Designing a minibinder against a Neisseria molybdate transporter ATPase

Target sequence: MYLASIVHDEDSSTAQKILDGCIGRLKTQGVCVQRLNNAVYVQEDGRTDKCVVSLDGLHTYLIFQDLGTESQSCRLNPAALAEAATVLHEVRSNRPDLVIINRFGVVEARGEGLVQEFADLFSDGLPVLTLLNRKYLQQWQEFTGGMAEILPAEEADVNNWLRRIGVTAGGCGKHCVNR

Starting binder sequence: SNSNYERSQQLKVKLEDLFERILELMFELEERREAGEEDEETEKIREELEKTIAKFYKTLEEFRATQ

The target was the ATPase component of an ABC-type molybdate transport system from Neisseria, or possibly one domain of it, and the binder was a 67-residue minibinder. All structures and outcomes here were computed from models of the interface, not measured.

The site mixed polar and hydrophobic patches, and the binder lay across it with its first helix. Binder D17, E24 and E31 formed salt bridges with target R103, K135 and R110, respectively, while binder E20 hydrogen-bonded to the backbone of target V106. Binder F19 rested against target V40 and F64, and binder F27 against target C74, V106, V107 and R110. Each trial was built on the current lead, meaning the best design up to that point.

1. Judged against the starting design, F19M's position and one other were changed, F19->M/E30->H, with about the same predicted binding. Methionine gave up the ring's contacts with target V40 and F64 and only grazed target Y61, and the binder moved on the site. Binder H30 found no lasting partner. The starting design remained the current lead.

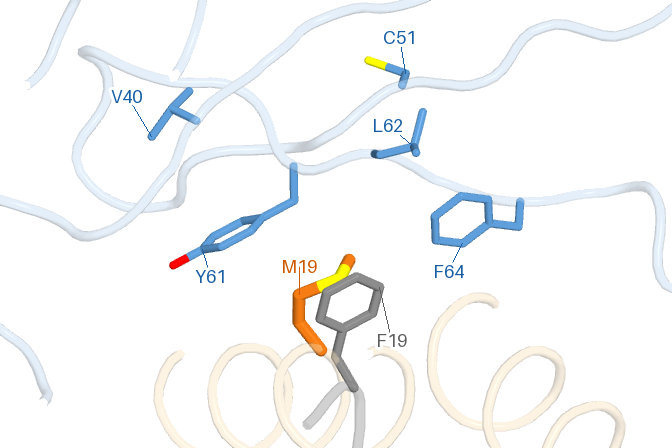
F19->M near target V40, Y61 and F64, with the old side chain in gray, the new one in orange and target residues in blue. Here and below, any dashes link polar atoms that lie close in one sampled model; the description keeps to bonds found in a majority of the models.

2. K12->Y/F19->T made the binder superior to the current lead in predicted binding. Where lysine had made no stable contact, Y12 hydrogen-bonded to the backbone of target N38. The small threonine left target V40 and F64 and just brushed target K50. The binder resettled, and its E16 gained a salt bridge with target R103. The new polar contacts may have outweighed the lost packing, though neither substitution was tested alone. Both were kept.

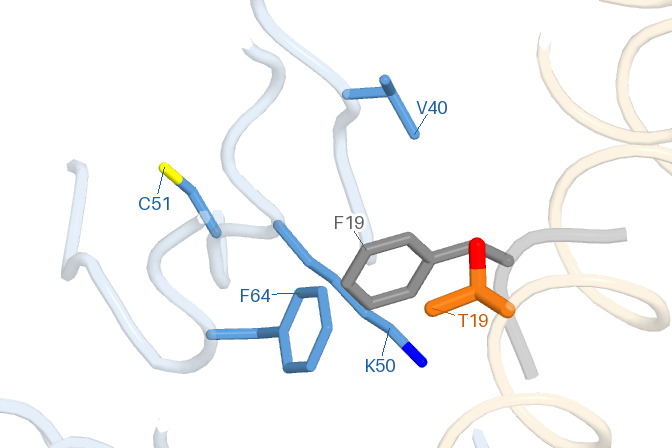
F19->T beside target V40, K50 and F64.

3. The E24->F/F27->E variant was predicted to bind far less strongly than the current lead, and was discarded. It could not be placed reliably on the target. Binder E24 had bonded to target K135 and Y136, and binder F27 had covered target V106 and R110. Exchanging acid and ring probably broke a charge pair while putting a charge against hydrophobic surface.

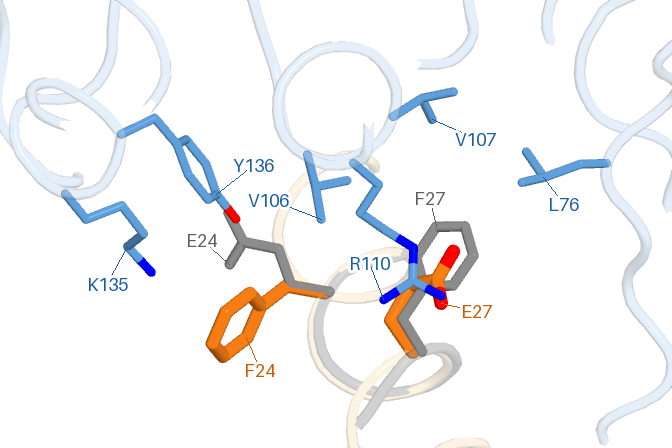
E24->F/F27->E laid onto the earlier design's pose, with target V106, R110, K135 and Y136.

4. Between the current lead and D17->H/E20->R/E24->D, the better predicted binder was the lead, by a wide margin. Again, no trustworthy placement emerged. Binder D17 and E20 had both sat against target R103, so removing one negative charge and reversing the other plausibly turned attraction into repulsion. The shorter D24 may also have fallen short of target K135.

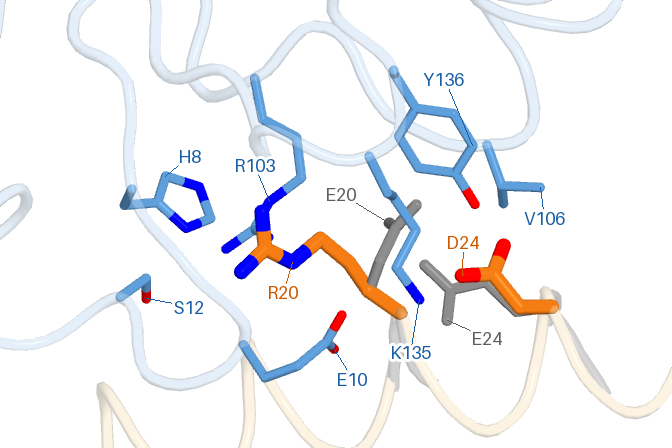
E24->D/E20->R laid onto the earlier design's pose, with target R103, V106, K135 and Y136.

5. For L23->T/F27->Y/I53->S, the prediction was essentially unchanged binding, so the current lead stayed. Binder T23 retained contact with target V106 but lost target F64. Tyrosine covered target V106 and R110 as phenylalanine had, suggesting room for a hydroxyl there. Binder position 53, on the second helix, had no consistent contact before or after.

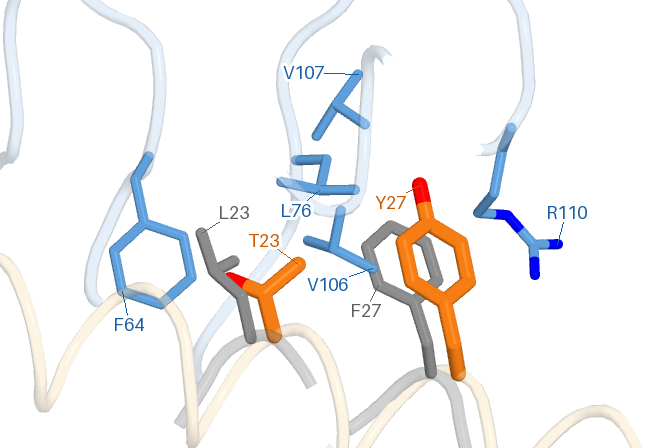
F27->Y/L23->T with target F64, V106 and R110.

6. Modelled with the target, M26->N/I53->V appeared to bind more strongly than the current lead, and replaced it. Methionine had leaned on target C74, whereas the asparagine amide hydrogen-bonded to the backbone of target G46. Binder V53 only skimmed that region, but binder F56 now met target V42, and binder Y57 met target Q43 and E44. Together, the substitutions seem to have helped by drawing the second helix into the interface.

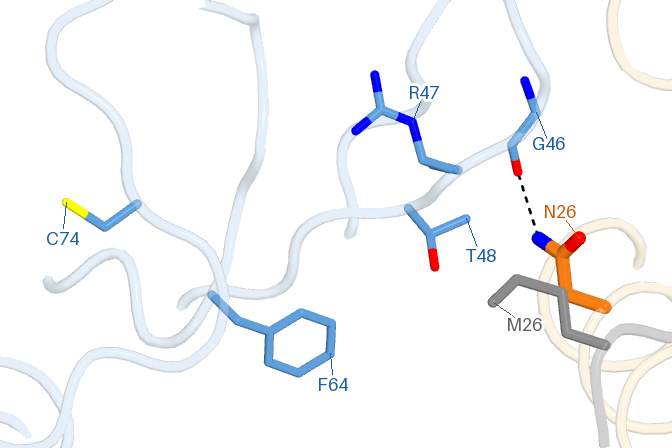
M26->N with target G46, T48 and C74.

7. Compared with the current lead, E16->D/E30->K brought no real change in predicted binding and was not kept. The shorter acid preserved the bonds to target R103 and N102 and added one to target Q16. Binder K30 reached the backbone of target S71. These extra hydrogen bonds may have done little more than replace bonds to water.

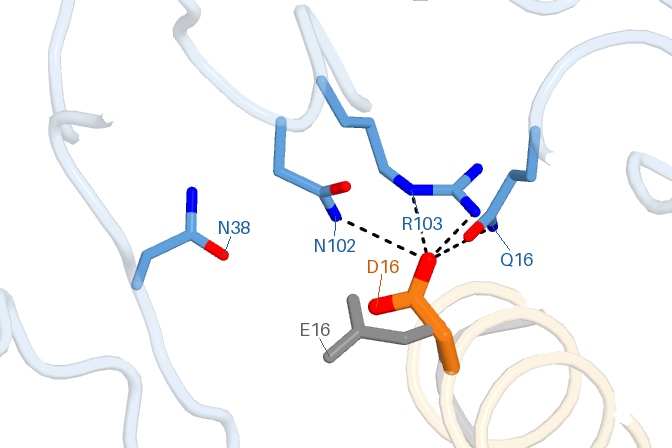
E16->D with target Q16, N102 and R103.

8. D17->R/Y57->E left the binder inferior to the current lead in predicted binding. Binder D17 had hydrogen-bonded to target S12 and paired with target R103; arginine, long and positive, made only glancing contacts. Binder E57 lost tyrosine's hold on target V42, Q43 and E44, perhaps repelled by that last residue. The binder also moved and lost its bond to target G46. Either substitution could have been responsible.

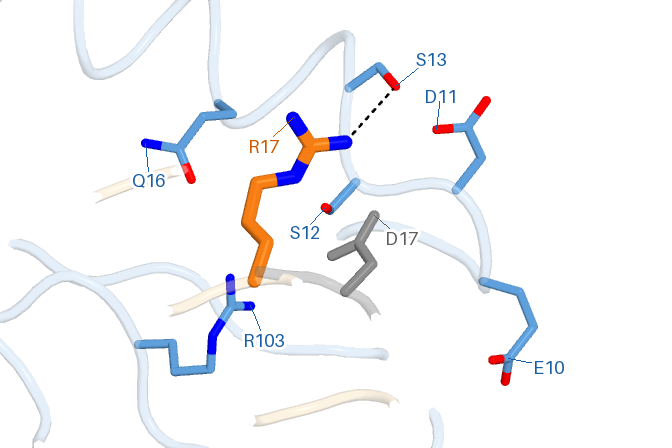
D17->R with target D11, S12 and R103.

9. The E30->K/E31->D variant was expected to bind about as strongly as the current lead, which stayed in place. Binder D31 maintained the salt bridge with target R110, suggesting that either acid could reach it. Binder K30 only brushed target Q72 and S73, and binder E20 lost its packing against target V106.

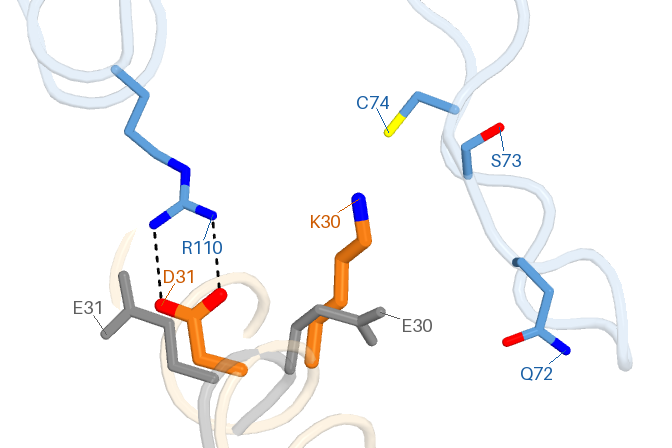
E31->D/E30->K with target Q72, S73 and R110.

10. Of the current lead and E16->D/E31->D/Y57->H, the better predicted binder was the variant, and all three substitutions were carried forward. The shortened acids kept their salt bridges with target R103 and R110. Histidine replaced tyrosine's broader contacts with a hydrogen bond to the backbone of target Q43, while binder L23 and N26 let go of target T48 and G46. The contacts did not explain the gain.

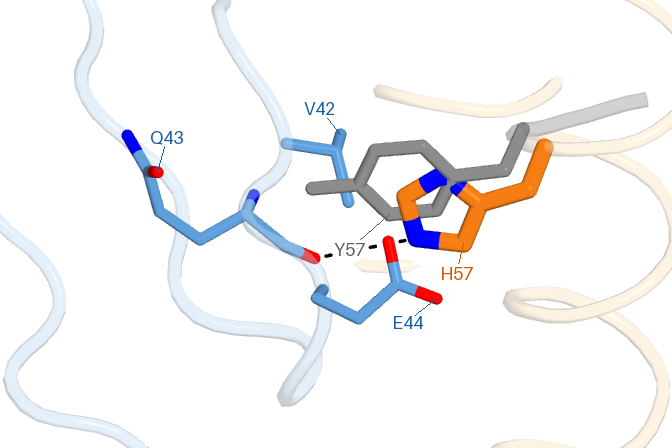
Y57->H with target V42, Q43 and E44.

11. For D17->H/E24->Q, the prediction was greatly weakened binding relative to the current lead. Histidine lost the bonds to target S12 and R103. Glutamine still hydrogen-bonded to target K135 and Y136 but, being neutral, formed no salt bridge. The binder repositioned, and a new bridge from its E20 to target R103 apparently could not make up for the two missing acids.

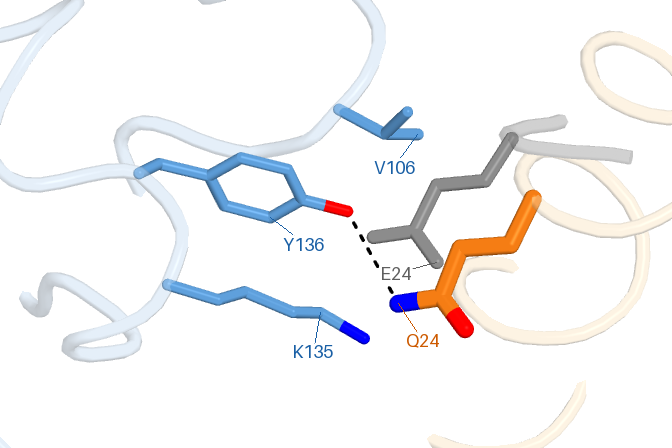
E24->Q with target V106, K135 and Y136.

12. In the modelled complex, F27->L/F56->Y seemed to bind about as well as the current lead, and was not adopted. Leucine kept the ring's contacts with target F64, V106 and R110 and added target R75. Binder Y56 lay against target V42 as phenylalanine had. Binder position 27 thus appeared to need no aromatic ring.

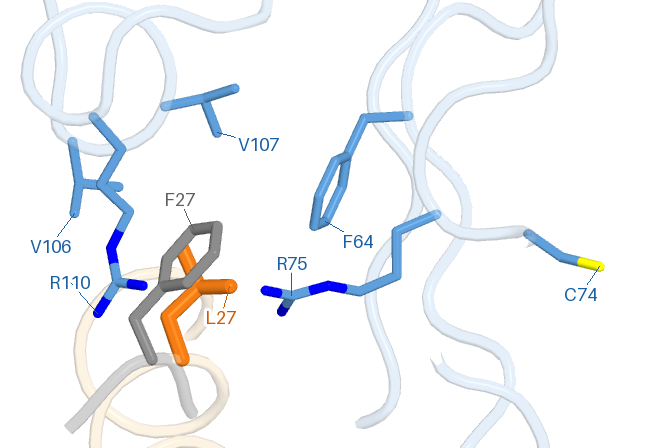
F27->L with target F64, R75, V106 and R110.

13. Set against the current lead, F27->I/H57->Y made little difference to predicted binding, so the lead stood. Isoleucine occupied the same hydrophobic patch and also touched target C74. Tyrosine regained its contacts along target V42 to E44, though binder E20 and E24 lost some packing. This near tie cautioned against crediting histidine alone for trial 10.

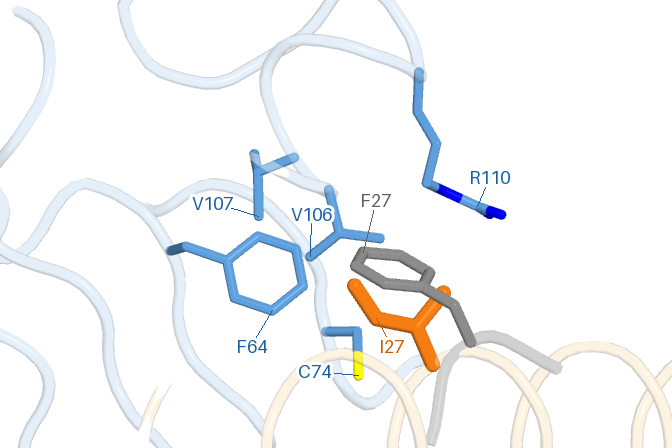
F27->I with target F64, C74, V106 and R110.

14. R21->Q/E24->Q put the binder behind the current lead in predicted binding. Replacing binder R21 removed a positive charge near target K135, which in principle should help. But binder Q24 kept only a hydrogen bond to that lysine and lost target Y136. As in trial 11, the missing salt bridge was a likely cost.

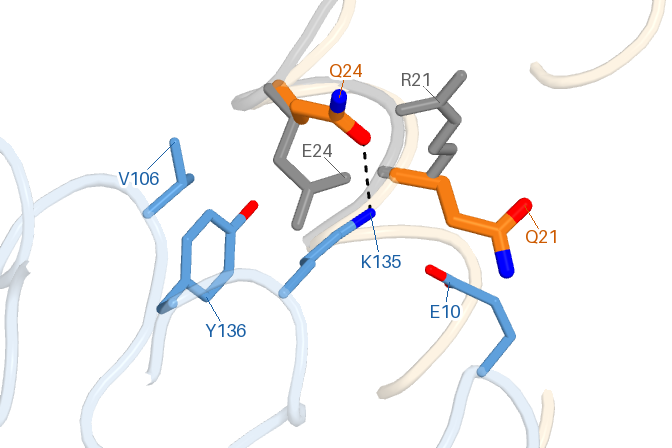
E24->Q/R21->Q with target E10, K135 and Y136.

15. The V13->H/D16->Q/E30->S variant was predicted to bind less strongly than the current lead. Binder H13 added contact with target K17 and a hydrogen bond to target D20, and binder position 30 stayed peripheral. Glutamine at binder position 16, however, lost the salt bridge to target R103 and the hydrogen bond to target Q16. That loss probably outweighed what histidine added.

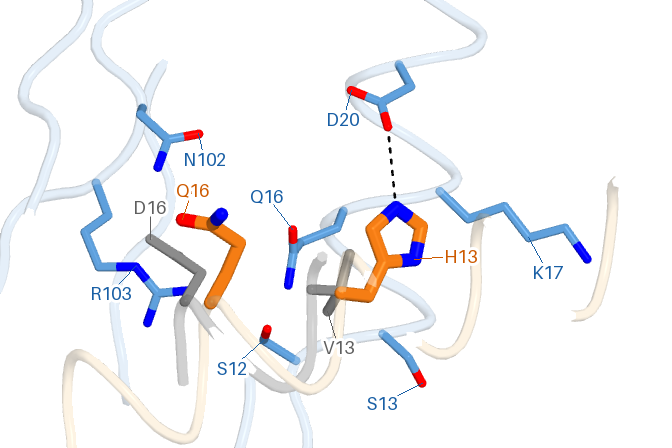
V13->H/D16->Q with target Q16, K17, D20 and R103.

The best design overall came from trial 10 and carried K12->Y/E16->D/F19->T/M26->N/E31->D/I53->V/Y57->H. It was predicted to bind far better than the starting design, with a confidently modelled interface.

Final sequence: SNSNYERSQQLYVKLDDLTERILELNFELEDRREAGEEDEETEKIREELEKTVAKFHKTLEEFRATQ

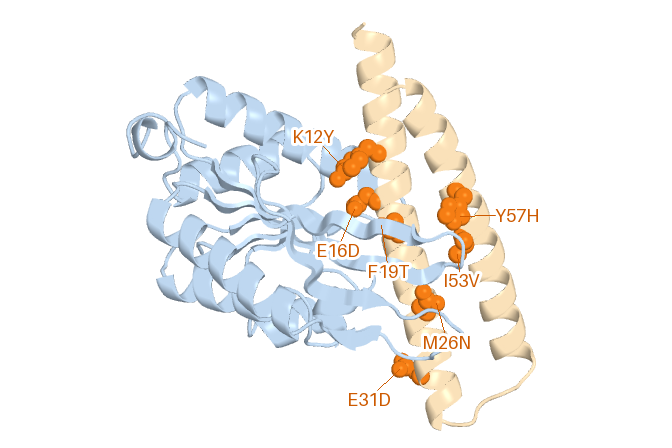
The final complex, with the target in pale blue, the binder in pale orange and side chains that differ from the start as orange spheres.

The predictions favored a row of acids along the binder's first helix: positions 16 and 17 paired with target R103, E20 at the backbone of target V106, E24 with target K135 and Y136, and position 31 with target R110. Either aspartate or glutamate made the bridge at binder positions 16 and 31.

Binder position 27 suited a sizeable hydrophobic side chain against target V106 and R110, with F, Y, L and I all tolerated. On the second helix, the favored design set V53 against target G46 and rings at 56 and 57 against target V42 and Q43. Binder Y12/T19 and N26/V53 helped as pairs, while position 30 showed no clear preference.

The main thing to avoid was removing or reversing the negative charge at binder positions 16, 17 or 24. Such substitutions always came with others, but every variant containing one was predicted to bind more weakly, even when it gained contacts elsewhere.